The target is a PqqD family protein from unclassified Bacteroidota.

Target sequence: MIDSNLILHKNPYIVSKVIDNDYLLIPIVEETMDMNNIFGISDVGAFIWDNIDGNTSINEIINKVISEYEIDEDIASLDVNEFIKDCFSQNLLNEVSVE

Starting nanobody, numbered sequentially along the chain: EVQLLESGGGLVQAGDSLRLSCAASGRIFIINTMGWFRQAPGKEREFVAAISGSGGHTYYADSVKGRFTISRDNAKNTVYLQMNSLKPEDTAIYYCAARSGLSMIGYPQAEEYAYWGQGTQVTVSS

In silico complex, binder last:
């Protein structure tokens, strides 16, 4: 269960690129793109990723998803939390302490 | 949620072709990769083919390369599997599957697919 007051920032060794209309997250290892560990993300995943900036809480991201996709808060919370959990499991995100 | 509905299965003879369809509905903006798996009687479910969300990247099991083609029509939220030069060993229940969220690019494992259709039977007789 993730605290929706948390503020996140991207792992600085992750580069995002759009290739052939696919949104990709690519780790950098030893100053080189690690082409063996490329992640693709969904449309909503890309929207969430683009709103992770070190200044925006998870709750604020949920509200942006509600507005963008016109869905209920419960659904938006589920989608955001599942994406963020996936990103944590792959070391793509870090917490910024709120307090 | 996401619902997947397969169609196009049936009984055909060796050498024939079939085209399977998988229509996605619901919260489709959470879907990334879609694919096809198959399960023959007494065997484990095996990967057949997958296609990226945009359709720009496709992946095939070695056993179907050159015979099967996966494609998608995002205006209709539908993924297709064109199966040519069918063999009796292609006989199986074919399942449409979809991944959500974050997914590693490449040869996807069945465990990484969150949504599954009910399956459609393909039977190839000699």
């Amino acid at each position: 269960m993730i605290d929706s007051n948390l503020i996140l920032h991207k792992n600085p060794y992750i580069v995002s690129k759009v290739i052939d209309n696919d949104y990709l997250l690519i780790p950098i290892v030893e100053e080189t793109m690690d082409m063996n560990n490329i992640f693709g993300i969904s449309d909503v995943g890309a929207f969430i990723w683009d709103n992770i900036d070190g200044n925006t809480s998870i709750n604020e991201i949920i509200n942006k998803v509600i507005s963008e996709y016109e869905i209920d808060e419960d659904i938006a919370s589920l989608d955001v939390n599942e994406f963020i959990k996936d990103c944590f499991s792959q070391n793509l995100l870090n917490e910024v302490s709120v307090e | 949620e996401v619902q997947l509905l397969e169609s196009g299965g049936g009984l055909v003879q060796a050498g024939d072709s079939l085209r399977l369809s998988c229509a996605a509905s619901g919260r489709i903006f959470i879907i990334n990769t879609m694919g096809w798996f198959r399960q023959a009687p007494g065997k484990e479910r095996e990967f057949v083919a997958a296609i990226s969300g945009s359709g720009g990247h496709t992946y095939y099991a070695d056993s179907v390369k050159g015979r099967f083609t996966i494609s998608r029509d995002n205006a209709k939220n539908t993924v297709y599997l064109q199966m040519n030069s069918l063999k009796p060993e292609d006989t199986a229940i074919y399942y449409c599957a979809a991944r959500s969220g974050l997914s590693m690019i490449g040869y996807p494992q069945a465990e990484e697919y969150a949504y599954w259709g009910q399956g459609t039977q393909v039977t190839v007789s000699s």

All structures and outcomes here were computed by prediction, not measured in an assay.

## Variant 1: position 102

Binder leucine 102, in CDR3, was changed to tryptophan. The leucine had rested against target Phe39, Asp86, Gln90 and Leu92. The variant was a poorer predicted binder than the starting design. It could not be placed reliably, perhaps because the indole was too bulky for this pocket.

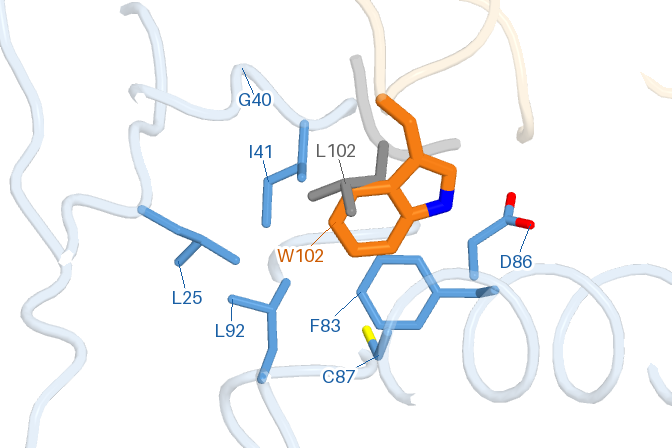
Leucine 102 to tryptophan near target Ile41, Phe83 and Leu92, with the old side chain gray, the new one orange and target residues blue. Throughout, dashed lines are the polar contacts of just the one model drawn; the text goes by what most predictions agree on, which may be fewer bonds.

## Variant 2: all three loops

The mutations were isoleucine 30 to valine, asparagine 32 to histidine, serine 54 to arginine and glycine 101 to leucine. The old residues had contacted target Val44, Ile41/Ser42, Asp20 through Asp22, and Ser42, respectively. Together, the changes were expected to reduce affinity. The binding mode became uncertain, and no single mutation could be blamed.

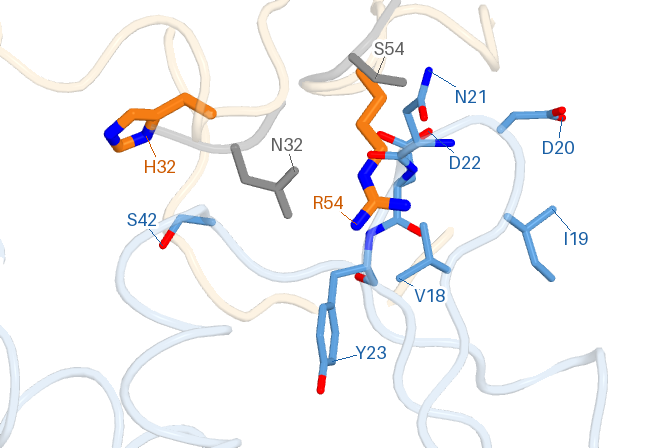
Serine 54 to arginine and asparagine 32 to histidine, overlaid on the earlier pose near target Asp22 and Ser42.

## Variant 3: position 101

Glycine 101, whose backbone hydrogen-bonded to that of target Ser42, became aspartate. This was predicted to destabilize the complex. No dependable structure emerged, though repulsion from target Asp86 may have contributed.

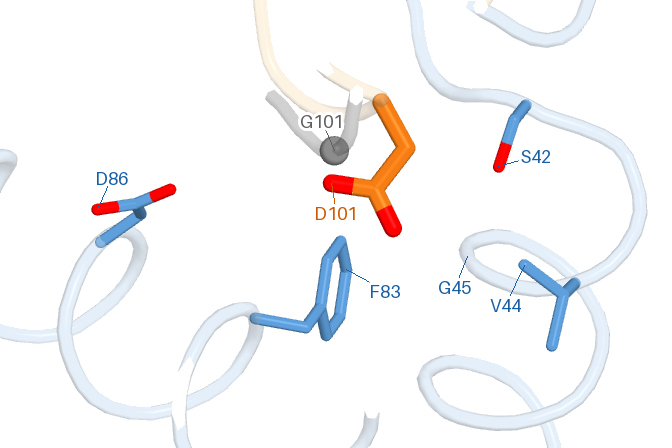
Glycine 101 to aspartate near target Ser42, Phe83 and Asp86.

## Variant 4: CDR1 and CDR3

This variant combined phenylalanine 29 to serine, leucine 102 to methionine, serine 103 to glycine and alanine 114 to aspartate. Binder Phe29 had touched target Val44, Tyr69 and Ile71. Leu102 had occupied its pocket, Ser103 had paired with target Gly40, and Ala114 had no consistent partner. Predicted affinity fell. The placement was unresolved, possibly reflecting lost hydrophobic contact and a looser CDR3.

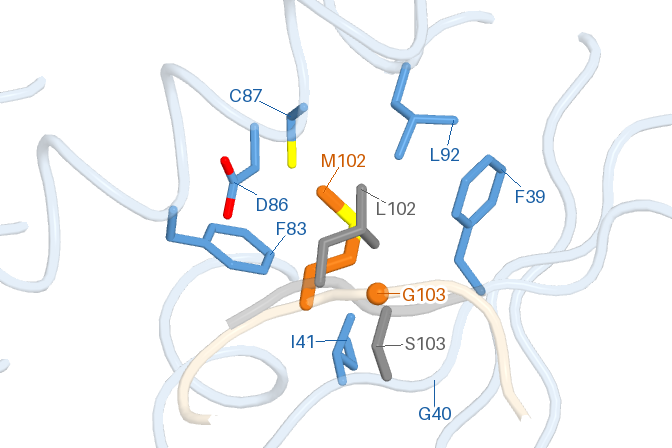
Leucine 102 to methionine and serine 103 to glycine near target Phe39, Gly40 and Leu92.

## Variant 5: all three loops

The mutations were phenylalanine 29 to asparagine, serine 54 to arginine, glycine 101 to aspartate and isoleucine 105 to leucine. The old residues had contacted target Val44/Tyr69/Ile71, Asp20 through Asp22, Ser42, and Leu24/Ile38/Gly40, respectively. The combination was expected to enhance affinity and became the best design so far.

Binder Arg54 formed a salt bridge with target Asp43, while Asn29, Asp101 and Leu105 kept the earlier backbone bonds. Asp101 also met target Phe83, but lay near the like-charged Asp86. The salt bridge plausibly helped, although no mutation could be credited individually. Arg54 and Asp101 had both appeared in poorer variants, so context evidently mattered.

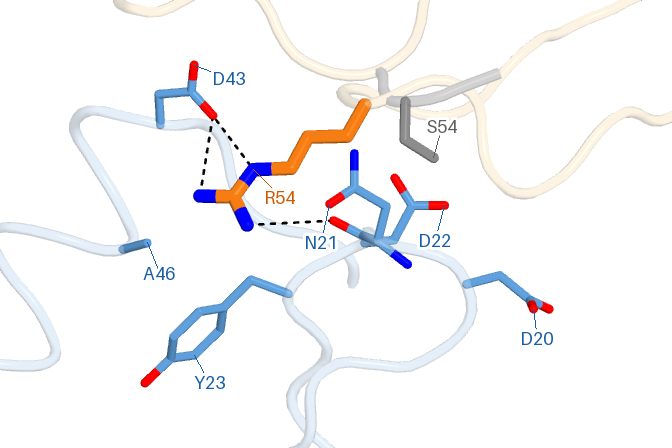
Serine 54 to arginine near target Asn21, Asp22 and Asp43.

## Variant 6: all three loops

Here the mutations were arginine 27 to lysine, isoleucine 31 to histidine, serine 52 to glutamate and leucine 102 to phenylalanine. Binder Arg27 had formed a salt bridge with target Asp79, Ile31 had grazed target Ser42, Ser52 had hydrogen-bonded to target Asp22, and Leu102 had filled its pocket. The variant was a much poorer predicted binder. Its position was uncertain, with repulsion at target Asp22 and pocket crowding both possible causes.

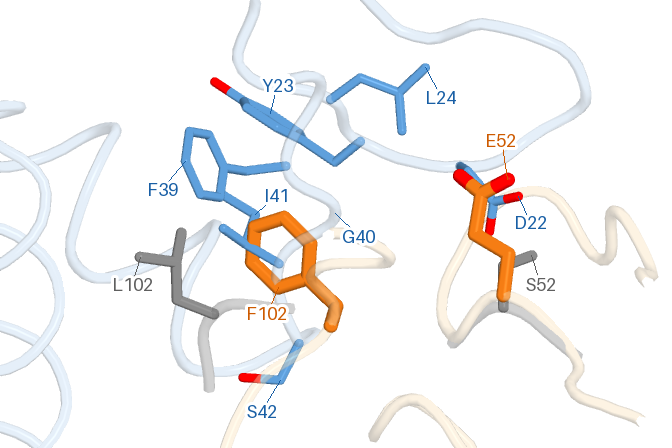
Leucine 102 to phenylalanine and serine 52 to glutamate, overlaid on the earlier pose near target Phe39 and Asp22.

## Variant 7: position 104

Methionine 104, which lay against target Asn37 and Phe39, became lysine. This was predicted to stabilize the complex greatly and was carried forward.

The lysine kept both contacts and hydrogen-bonded to target Asn37, so a long chain with a polar tip seemed to suit this site. Binder Arg99 also gained a salt bridge to target Asp86, while Leu102 reached target Phe83 and made a backbone hydrogen bond to Asp86, suggesting a better-seated CDR3.

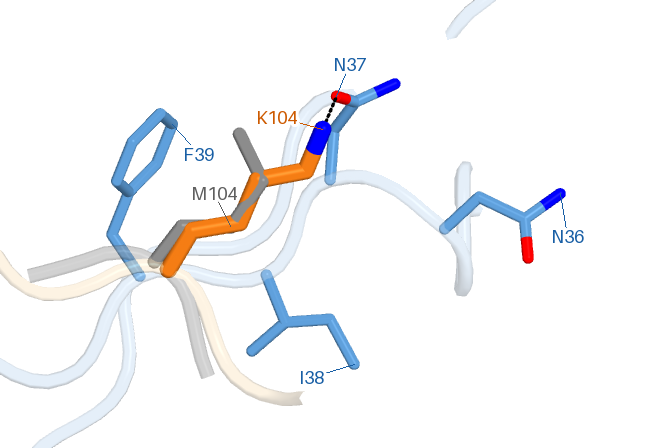
Methionine 104 to lysine near target Asn37 and Phe39.

## Variant 8: CDR1 and CDR2

This variant combined arginine 27 to serine, isoleucine 30 to tyrosine, serine 52 to tyrosine and histidine 57 to asparagine. Binder Arg27 had paired with target Asp79 and Glu82, Ile30 had touched Asp79, and the other two had hydrogen-bonded to target Asp22. Expected affinity dropped sharply. No reliable arrangement was found, perhaps because both acidic sites were disturbed at once.

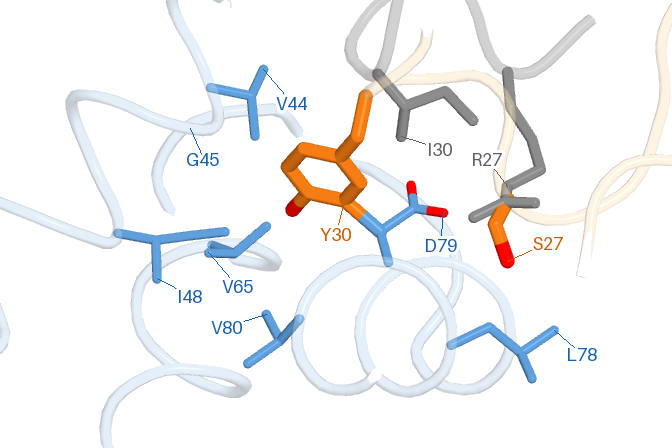
Isoleucine 30 to tyrosine and arginine 27 to serine near target Val44, Leu78 and Asp79.

## Variant 9: all three loops

The mutations were arginine 27 to lysine, serine 52 to threonine, glycine 55 to lysine and aspartate 101 to glutamate. Binder Arg27 had engaged target Asp79 and Glu82, Ser52 and Gly55 had flanked target Asp22, and Asp101 had touched target Ser42, Phe83 and Asp86. The set was predicted to destabilize the complex severely. With the docking unresolved, the cause stayed unclear, although three of the changes were chemically conservative.

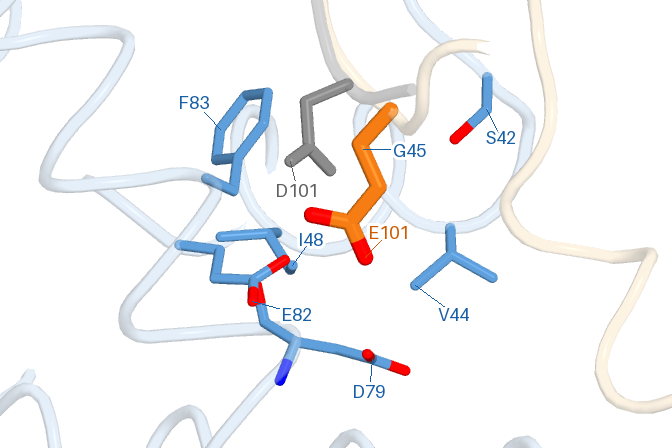
Aspartate 101 to glutamate near target Ser42, Glu82 and Phe83.

## Variant 10: position 57

Histidine 57, which lay against target Asp22 and hydrogen-bonded to it, became lysine. The mutation was expected to reduce affinity greatly. Lysine only brushed target Asp20 and Asp22, and binder Arg99 lost its salt bridge. Positive charge apparently could not replace the histidine's fit.

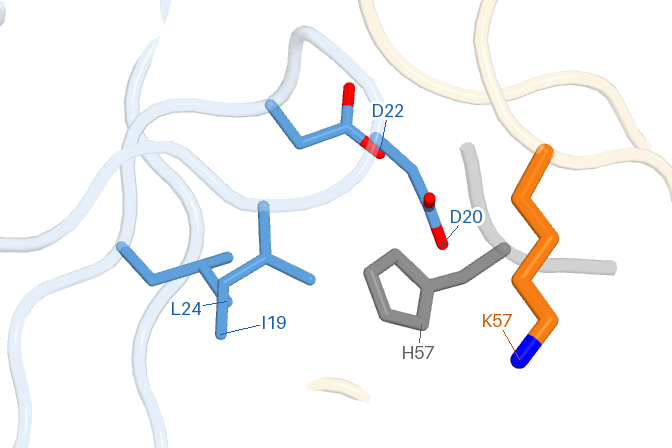
Histidine 57 to lysine near target Asp20 and Asp22.

## Variant 11: position 52

Serine 52, hydrogen-bonded to target Asp22, became aspartate. The result was a far poorer predicted binder. That bond vanished, along with those from binder Gly56 to target Asp22 and binder Asn29 to target Val44. The facing carboxylates probably repelled each other and shifted the loops.

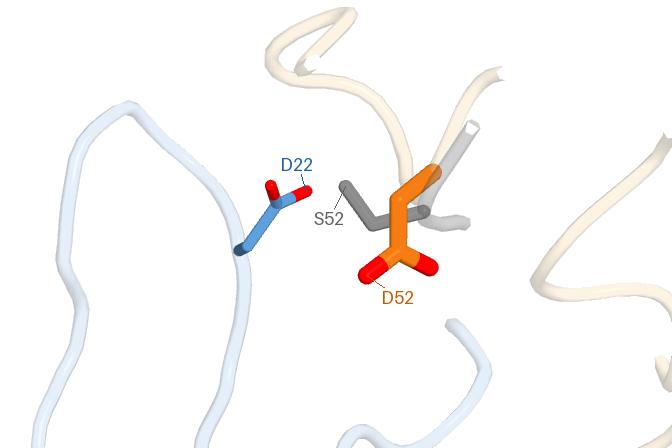
Serine 52 to aspartate near target Asp22.

## Variant 12: position 55

Glycine 55, only lightly in contact with target Asp22, became proline. Predicted affinity fell steeply. Proline touched target Asn21, but binder Arg54 lost its contacts there and binder Asn29 lost its bond to target Val44. The rigid ring may have distorted the CDR2 turn.

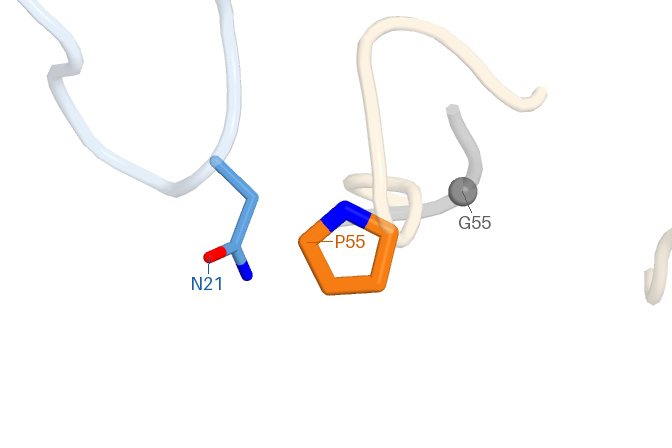
Glycine 55 to proline near target Asn21, with the old binder overlaid on the new pose.

## Variant 13: position 102

Leucine 102 was changed to histidine. By now the leucine nestled among target Phe39, Ile41, Phe83, Asp86, Cys87, Gln90 and Leu92. The change was predicted to destabilize the complex strongly. Histidine retained only Phe39 and Gln90, suggesting that a polar ring suited this largely hydrophobic pocket badly.

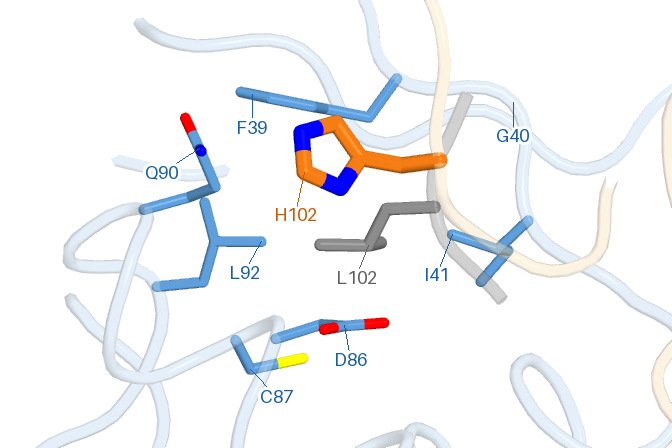
Leucine 102 to histidine near target Phe39, Ile41 and Gln90.

## Variant 14: position 29

Asparagine 29, which touched target Tyr69 and paired with the backbone of target Val44, became threonine. This made a much poorer predicted binder. Threonine kept the same contacts, so they did not explain the result. Farther away, binder Arg99, Asp101 and Leu102 lost interactions with target Asp86.

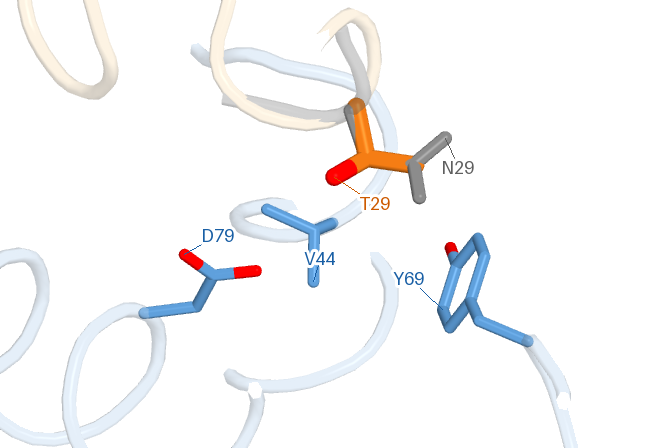
Asparagine 29 to threonine near target Val44 and Tyr69.

## Variant 15: all three loops

This variant combined asparagine 32 to histidine, glycine 53 to asparagine, arginine 99 to tyrosine and lysine 104 to leucine. The old residues had contacted target Gly40/Ile41, Asp22 (faintly), Asp86 and Asn37/Phe39, respectively. A large loss of affinity was predicted.

Binder His32 and Asn53 gained hydrogen bonds to target Ile41 and Asp43, respectively. However, Tyr99 lost the salt bridge and Leu104 lost the bond to target Asn37. These CDR3 losses may have outweighed the gains.

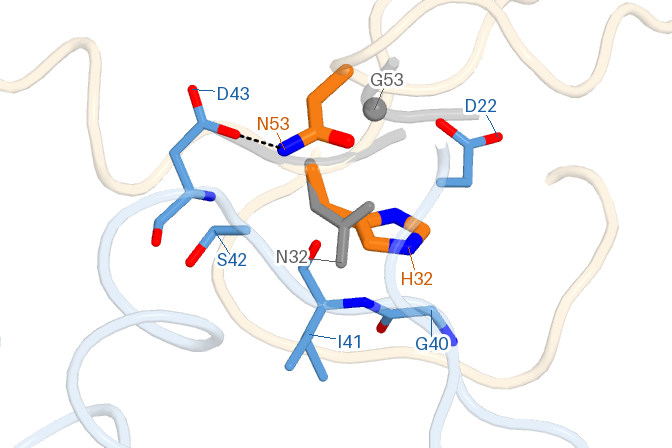
Asparagine 32 to histidine and glycine 53 to asparagine near target Gly40, Ile41 and Asp43.

## Variant 16: position 53

Glycine 53, which skimmed target Asp22, became asparagine on its own. The mutation was expected to enhance affinity and was kept. The amide hydrogen-bonded to target Asp43 and the backbone of Ile41, likely outweighing the bond lost between binder Arg54 and target Asn21. This suggested that the preceding variant had suffered from its other mutations.

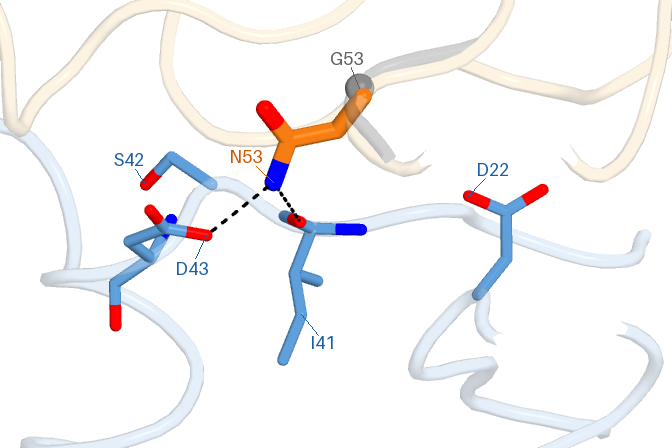
Glycine 53 to asparagine near target Ile41 and Asp43.

## What the predictions favor

The best design overall was variant 16, a far better predicted binder than the start, with a confidently modelled interface. It carried Asn29, Asn53, Arg54, Asp101, Lys104 and Leu105.

Final sequence: EVQLLESGGGLVQAGDSLRLSCAASGRINIINTMGWFRQAPGKEREFVAAISNRGGHTYYADSVKGRFTISRDNAKNTVYLQMNSLKPEDTAIYYCAARSDLSKLGYPQAEEYAYWGQGTQVTVSS

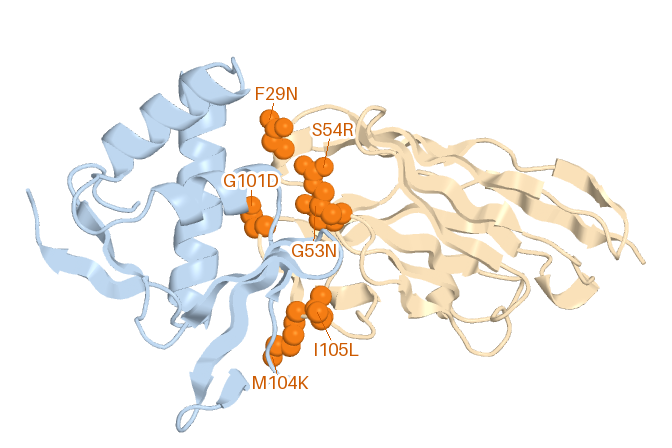
The final complex, with the target pale blue, the binder pale orange and side chains that differ from the start as orange spheres.

In CDR3, the predictions favored leucine at 102 in the pocket around target Phe39, Ile41 and Phe83, and lysine at 104 beside target Asn37. The backbones of binder residues 101, 103 and 105 paired with target Ser42, Gly40 and Ile38.

In CDR2, they favored well-placed hydrogen-bond donors: Ser52 and His57 for target Asp22, and Asn53 for target Asp43. Glycine suited the turn at 55. In CDR1, asparagine was preferred to threonine at 29, beside target Val44. Binder Arg54 and Arg27 complemented target Asp43 and Asp79/Glu82, respectively, but neither position was tested alone.

The predictions argued against bulky or polar rings at 102, an acid at 52, proline at 55 and lysine at 57. Aspartate at 101 was unfavorable alone and was carried forward only in combination.